Mutational analysis of a minibinder against a carrier domain-containing protein

The target was a carrier domain-containing protein from Streptomycetaceae.

Target sequence: MSPVQSILRSALTAKFEVPGSAIVPEASLESLGLDSLSLAELALILQEELGVKVEEHETAGSTTVGELSRVLLAKCATATAGAQ

Starting binder sequence: SLNDDEKRAARKQIEVYKKIKKMAENRLDYLKKKLKNSKDDDEKKYLKRKIRRVEELIERLEELIEELREELA

The two are predicted to dock like this:
Amino acid sequence: MSPVQSILRSALTAKFEVPGSAIVPEASLESLGLDSLSLAELALILQEELGVKVEEHETAGSTTVGELSRVLLAKCATATAGAQ
Amino acid sequence: SLNDDEKRAARKQIEVYKKIKKMAENRLDYLKKKLKNSKDDDEKKYLKRKIRRVEELIERLEELIEELREELA
Repeated sequence: MSPVQSILRSALTAKFEVPGSAIVPEASLESLGLDSLSLAELALILQEELGVKVEEHETAGSTTVGELSRVLLAKCATATAGAQ
Repeated sequence: SLNDDEKRAARKQIEVYKKIKKMAENRLDYLKKKLKNSKDDDEKKYLKRKIRRVEELIERLEELIEELREELA
């Protein structure tokens, strides 16, 4: 499990009390019980933890864990390649 | 200093953060009212934890808004 995937899983379990067994790639964020405020909070947490910009549409309720993970991996790969 | 496109993006981002902050303030008011009316010690503990987390979110949003305002200055 990549550091990005680990951070995403940790945020969902520790901050939002999502059962770890529910965190599968096809699960939408809303199916995990996140409401609109929680989705916005998740975006801020990920932005701060990963040092990348997370857009509002990228943590929509219909976004799946797998889709979000891929978006975050791509942003981190681009940030590393262009950083410093 | 920021160019016009960067200033426009920063102003839009401030408005997004203000919208989230308003949602958080509304949630905070709801949770505080529920805590005041609660008669269950376990529920009170849960509500206090949720309230603290929403307060922390509001503080972080205020910091982010201030950072963008300083960039626009």

Nothing was tested at the bench; all structures and effects on binding were computed predictions.

The A24→L + R49→K form of the binder was predicted to grip the target far less tightly than the starting design, which remained the reference. In that design, A24 on helix 1 rested against target L37, and R49 on helix 2 formed a salt bridge with target E17. The variant could not be placed reliably. Leucine may have crowded L37, or the shorter lysine may have paired poorly with E17.

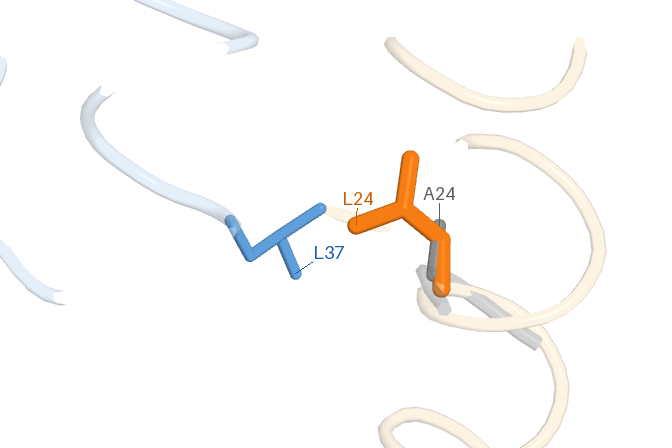
A24→L near target L37, overlaid on the reference pose, with the old side chain gray, the new one orange and the target residue blue. In every panel, a dashed line is a polar contact in that particular model; the text counts only contacts that most of the models share.

Following Q13→D + M23→Y + R27→W, the complex showed severely impaired binding in the model. In the reference, Q13 hydrogen-bonded to target K53, M23 lay against target S36 and L37, and R27 paired with target D35 while touching L37. No dependable arrangement emerged for the variant, possibly because bulky rings fitted poorly there and tryptophan could not balance the charge of D35.

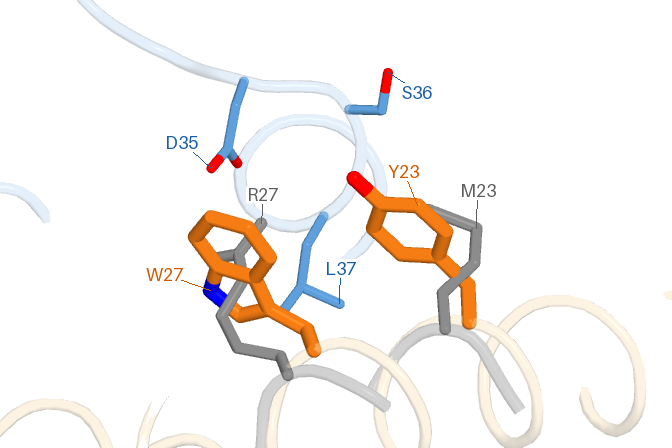
M23→Y + R27→W beside target D35, S36 and L37.

Predicted engagement of the target by the A24→Q + R53→K + L61→M variant waned sharply. Binder R53 had leaned on target K15 and hydrogen-bonded to its backbone, while A24 and L61 had met target L37 and L44, respectively. The variant's position was too uncertain to assign new contacts, although enlarging binder residue 24 was again a possible cause.

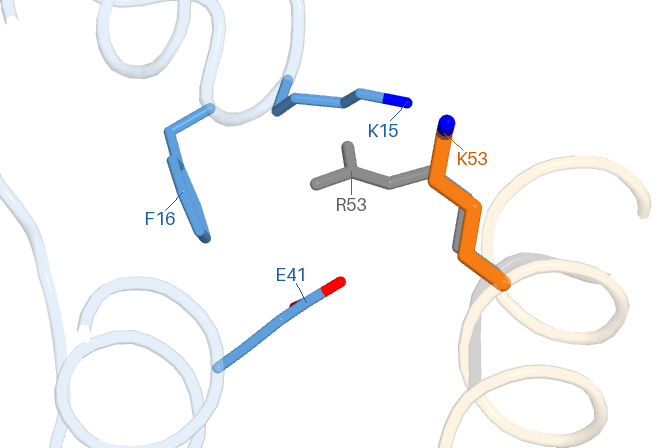
R53→K overlaid on the reference pose, with target K15, F16 and E41.

The R27→K + K50→Q form was predicted to hold the target more tightly and became the reference. Binder K27 preserved the salt bridge to target D35 and the contact with L37, as suits a positive charge on a hydrocarbon stem. Q50 grazed target E17, whereas K50 had lacked a stable partner. Binder R53 also gained a hydrogen bond to target S38 and packing against E41, so the benefit may have been indirect.

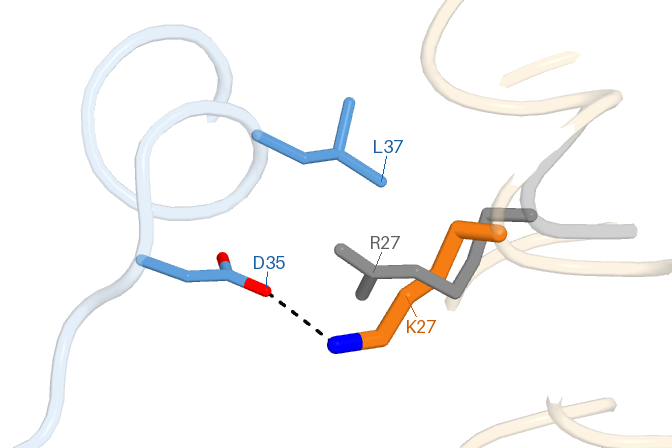
R27→K beside target D35 and L37.

Following V54→I + L64→V, modelled binding was impaired. Binder residue 54 only brushed target L37 before and after, but shortening residue 64 removed its light contact with target L44 and E48. Binder E56 gained a salt bridge with target K15, while R53 lost its hydrogen bond to that residue's backbone. The new pairing apparently did not offset the losses.

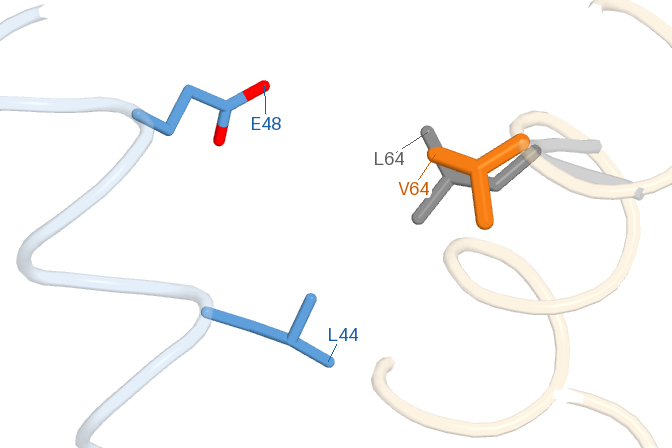
L64→V with target L44 and E48.

Computed engagement by the M23→F + R53→Q variant fell steeply. Binder R53 had contacted target K15, F16 and S38 and formed a salt bridge with E41, which neutral glutamine could not reproduce. Phenylalanine may also have been too rigid for the place M23 occupied beside target S36 and L37. Without a trustworthy bound structure, both explanations remained tentative.

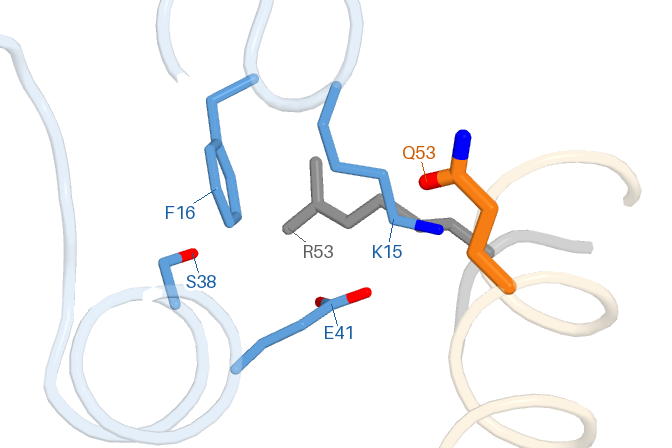
R53→Q among target K15, F16, S38 and E41.

The I20→V + R49→F form was expected to grip the target much more loosely. Binder V20 still met target A40, as isoleucine had, but F49 gave up the salt bridge to target E17 and found no replacement. Binder R53 also lost its packing against target K15 and its hydrogen bond to S38, suggesting that the neighbouring stretch of helix 2 had loosened.

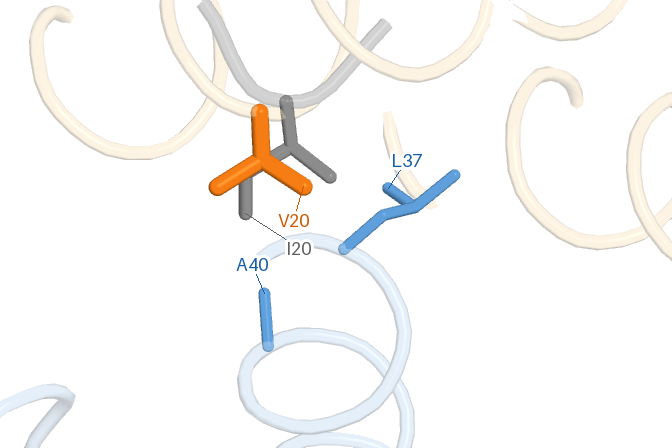
I20→V near target L37 and A40.

Following I20→M + R53→H, the complex showed improved predicted binding, and both mutations joined the reference. Binder M20 retained the contact with target A40. H53 lay against target F16 and E41 and hydrogen-bonded to E41, dispensing with arginine's salt bridge and its contacts with target K15 and S38. A compact polar ring may suit this junction of aromatic and acidic side chains, although its contribution could not be separated from methionine's.

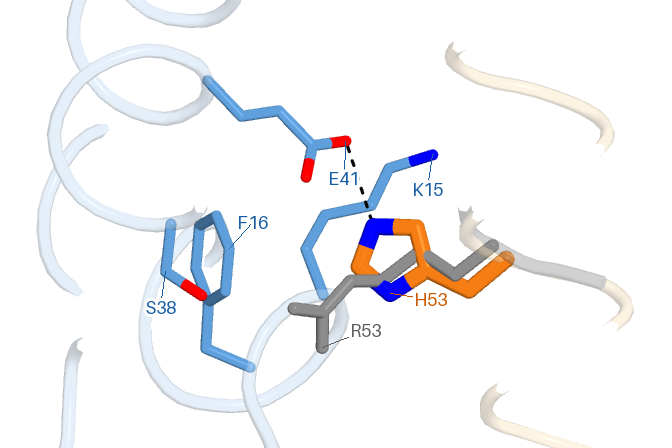
R53→H among target K15, F16, S38 and E41.

Predicted engagement by the E56→G + R69→N + E71→A variant persisted essentially unchanged, and the reference was kept. None of these helix 2 positions in the binder made lasting contact with the target before or after mutation, which probably explained their tolerance.

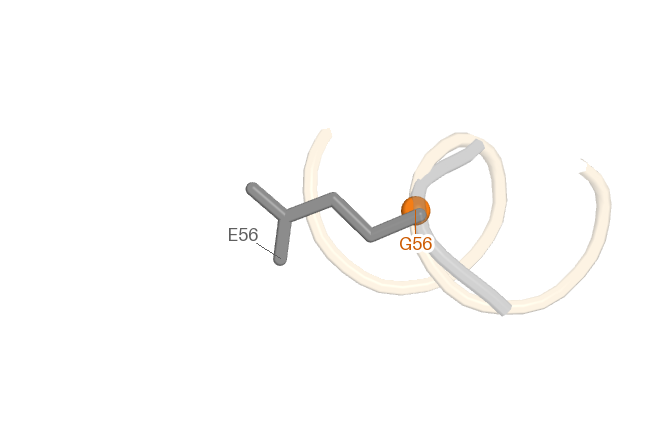
E56→G in the binder, with no target residue near enough to draw.

The M20→F + R49→V + L61→I form gripped the target far less tightly in the model. Binder F20 extended beyond target A40 to L37, E41 and L44, and binder Y17 gained a hydrogen bond to target Q47. However, V49 lost the salt bridge to target E17, and I61 lost leucine's faint contact with L44. Binder A24 also left L37, and H53 lost its packing against target F16 and its hydrogen bond to E41. Broader contact at one position evidently did not compensate.

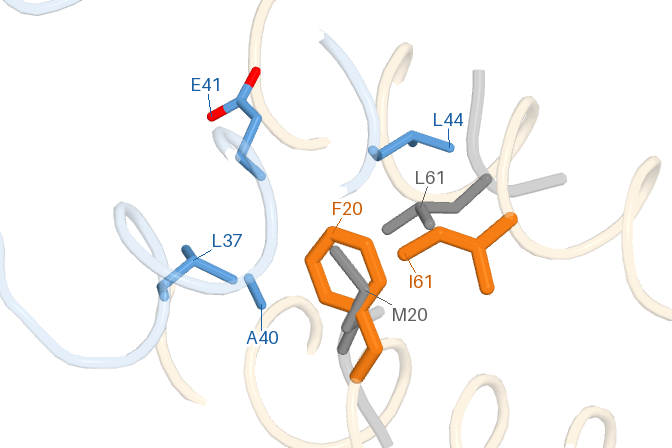
M20→F + L61→I with target L37, A40, E41 and L44.

Following M23→H + L57→N, computed binding was greatly impaired. Binder M23 had covered target S36 and L37, and binder L57 had covered L37 and E41. The variant had no convincing placement. Both replacements were more polar, so they may have deprived target L37 of hydrophobic partners on either helix.

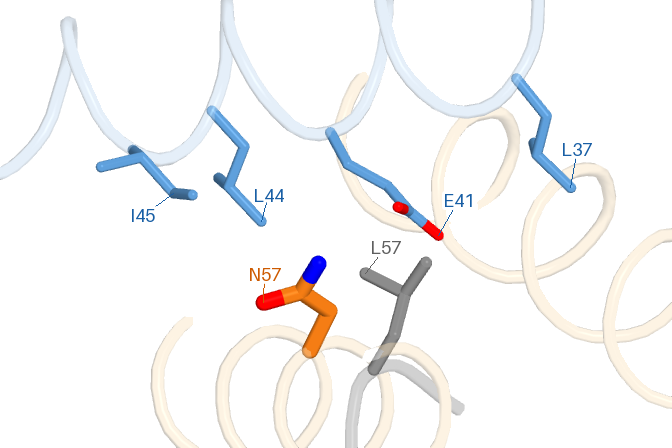
L57→N with target L37, E41, L44 and I45.

Engagement by the R60→A + L61→E variant was predicted to decline drastically. Alanine could not maintain the salt bridge from binder R60 to target E48, and glutamate introduced a charge where L61 had skimmed target L44. The new geometry was unresolved, but a more negative helix was plausibly a poor match for this acidic and hydrophobic surface.

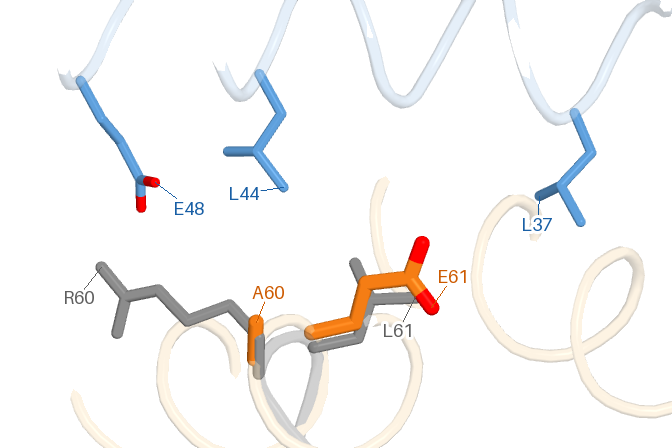
R60→A + L61→E overlaid on the reference pose, with target L37, L44 and E48.

The M20→V + L61→W + L64→M form had a much weaker predicted grip. Binder V20 stayed against target A40, and W61 reached target L37, E41 and L44, where leucine had only grazed L44. Yet the binder shifted, parting its residue 64 from target L44, H53 from target F16 and L57 from target L37. The large indole may have made room for itself by displacing established contacts.

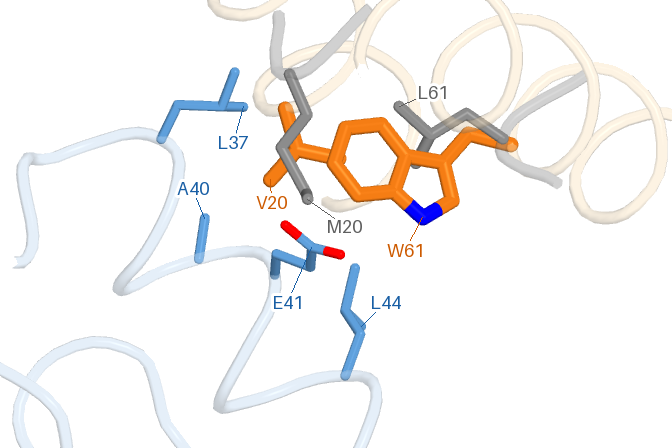
M20→V + L61→W with target L37, A40, E41 and L44.

Following M23→A + R49→A, the modelled complex showed heavily impaired binding. Binder A23 kept only a trace of contact with target L37, where methionine had covered both S36 and L37. A49 could not pair with target E17, and binder H53 again left target F16. Truncation appeared to sacrifice packing and charge complementarity together.

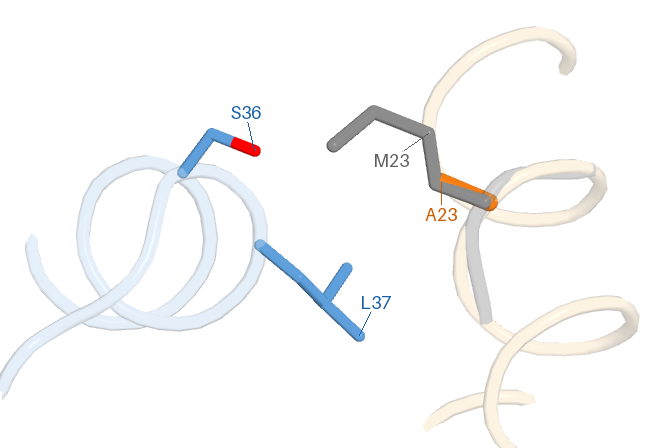
M23→A beside target S36 and L37.

Computed engagement by the Y46→N + L57→M variant dropped substantially. Binder N46 lost tyrosine's marginal contact with target E17, while M57 met target L37 and E41 as leucine had. Binder H53 no longer rested against target F16, but these modest differences did not fully explain so large a decline.

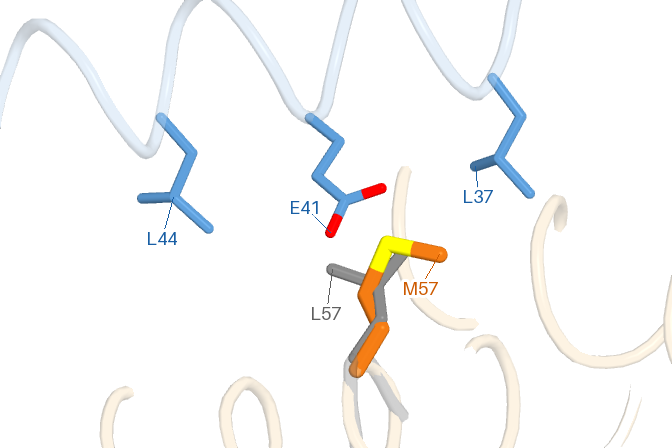
L57→M with target L37, E41 and L44.

The M20→Y + K27→R + R49→Y form was predicted to hold the target less firmly. Binder Y20 kept target A40 and reached target E56, which also gained packing from binder V16 and a salt bridge from binder K19. Binder Y17 hydrogen-bonded to target Q47, and R27 retained lysine's contacts with target D35 and L37. The additions seemingly failed to outweigh the separation of binder residues 49 and 53 from target E17 and F16, respectively.

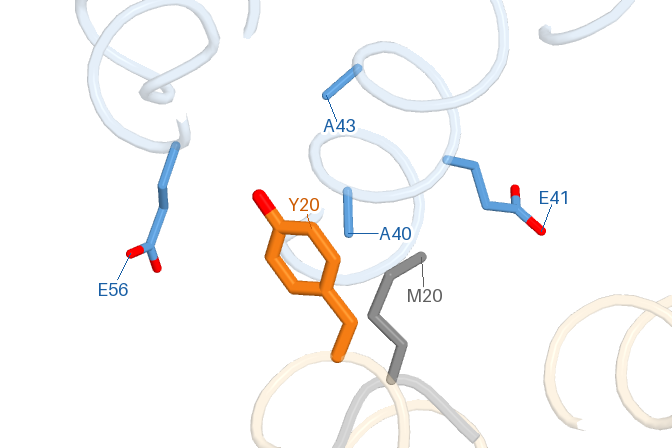
M20→Y with target A40, E41, A43 and E56.

Following R49→Y + H53→K, predicted binding deteriorated severely. Binder Y49 offered target E17 a hydrogen bond in place of a salt bridge. Binder K53 bonded to the backbone of target K15 but abandoned histidine's contacts with F16 and E41. These polar links were apparently poor substitutes for a charged pair and a well-seated ring.

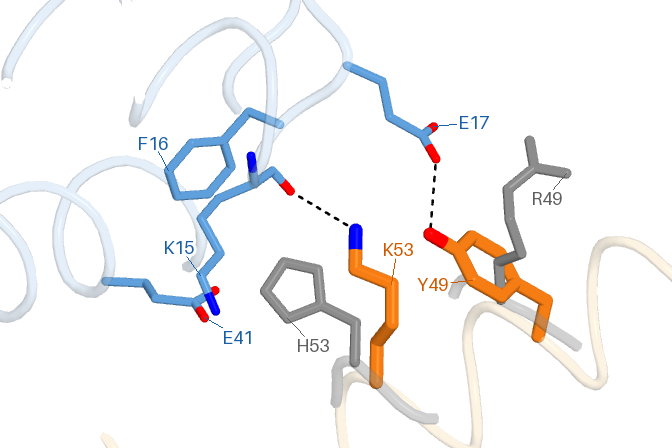
R49→Y + H53→K with target K15, F16, E17 and E41.

Predicted engagement by the K39→G + R60→H + E67→A variant intensified, and all three mutations were retained. Binder H60 lay against target E48 and hydrogen-bonded to it, replacing arginine's salt bridge. Binder residues 39, in a loop, and 67, on helix 2, had no persistent target contact in either form. The ring may have fitted E48 better, although indirect effects of the other mutations could not be excluded.

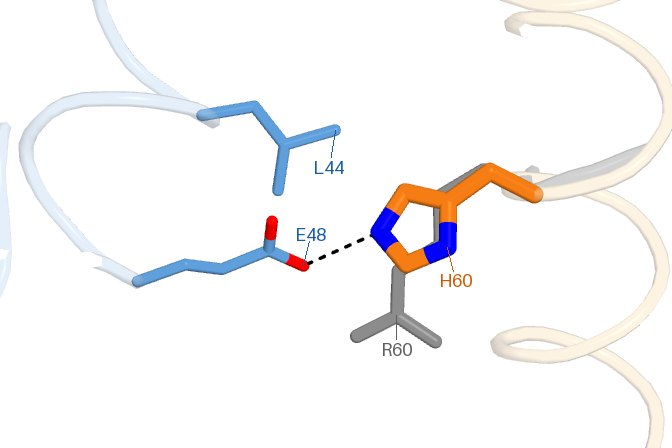
R60→H beside target L44 and E48.

This variant was the best overall, with a confidently modelled interface and far better predicted binding than the starting design. It carried I20→M + R27→K + K39→G + K50→Q + R53→H + R60→H + E67→A.

Final binder sequence: SLNDDEKRAARKQIEVYKKMKKMAENKLDYLKKKLKNSGDDDEKKYLKRQIRHVEELIEHLEELIEALREELA

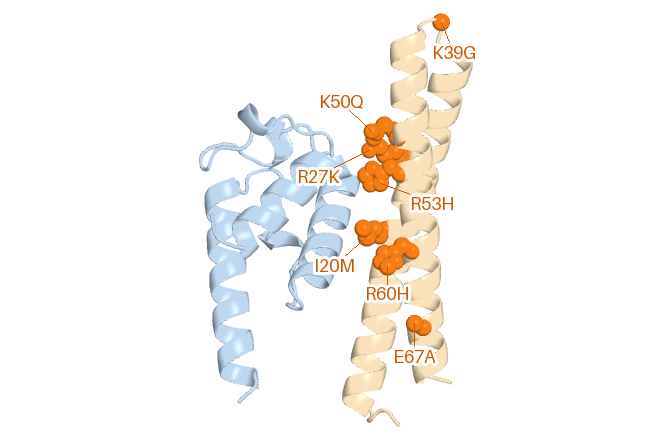
The final complex, with the target pale blue, the binder pale orange and side chains differing from the start shown as orange spheres.

Because mutations were always combined, preferences at single positions remained inferences. The predictions favored a hydrophobic centre over target L37, A40 and L44, supplied by binder Y17, M20, M23, A24, L57 and L64, with flexible methionines at 20 and 23, a small residue at 24 and leucines at 57 and 64. Around it, they favored partners for the target's acidic residues: binder K27 for D35, R49 for E17, H53 for E41 and H60 for E48. Positive side chains served at 27 and 49, while rings able both to pack and to hydrogen-bond served at 53 and 60.

The predictions argued against replacing binder R49 or separating H53 from target F16, since every variant that did either fared worse. They also disfavored variants that enlarged binder A24, replaced M23, L57, L61 or L64, placed valine or an aromatic ring at 20, or put lysine or glutamine at 53. New contacts from bulky side chains did not improve predicted binding when established ones were lost alongside them.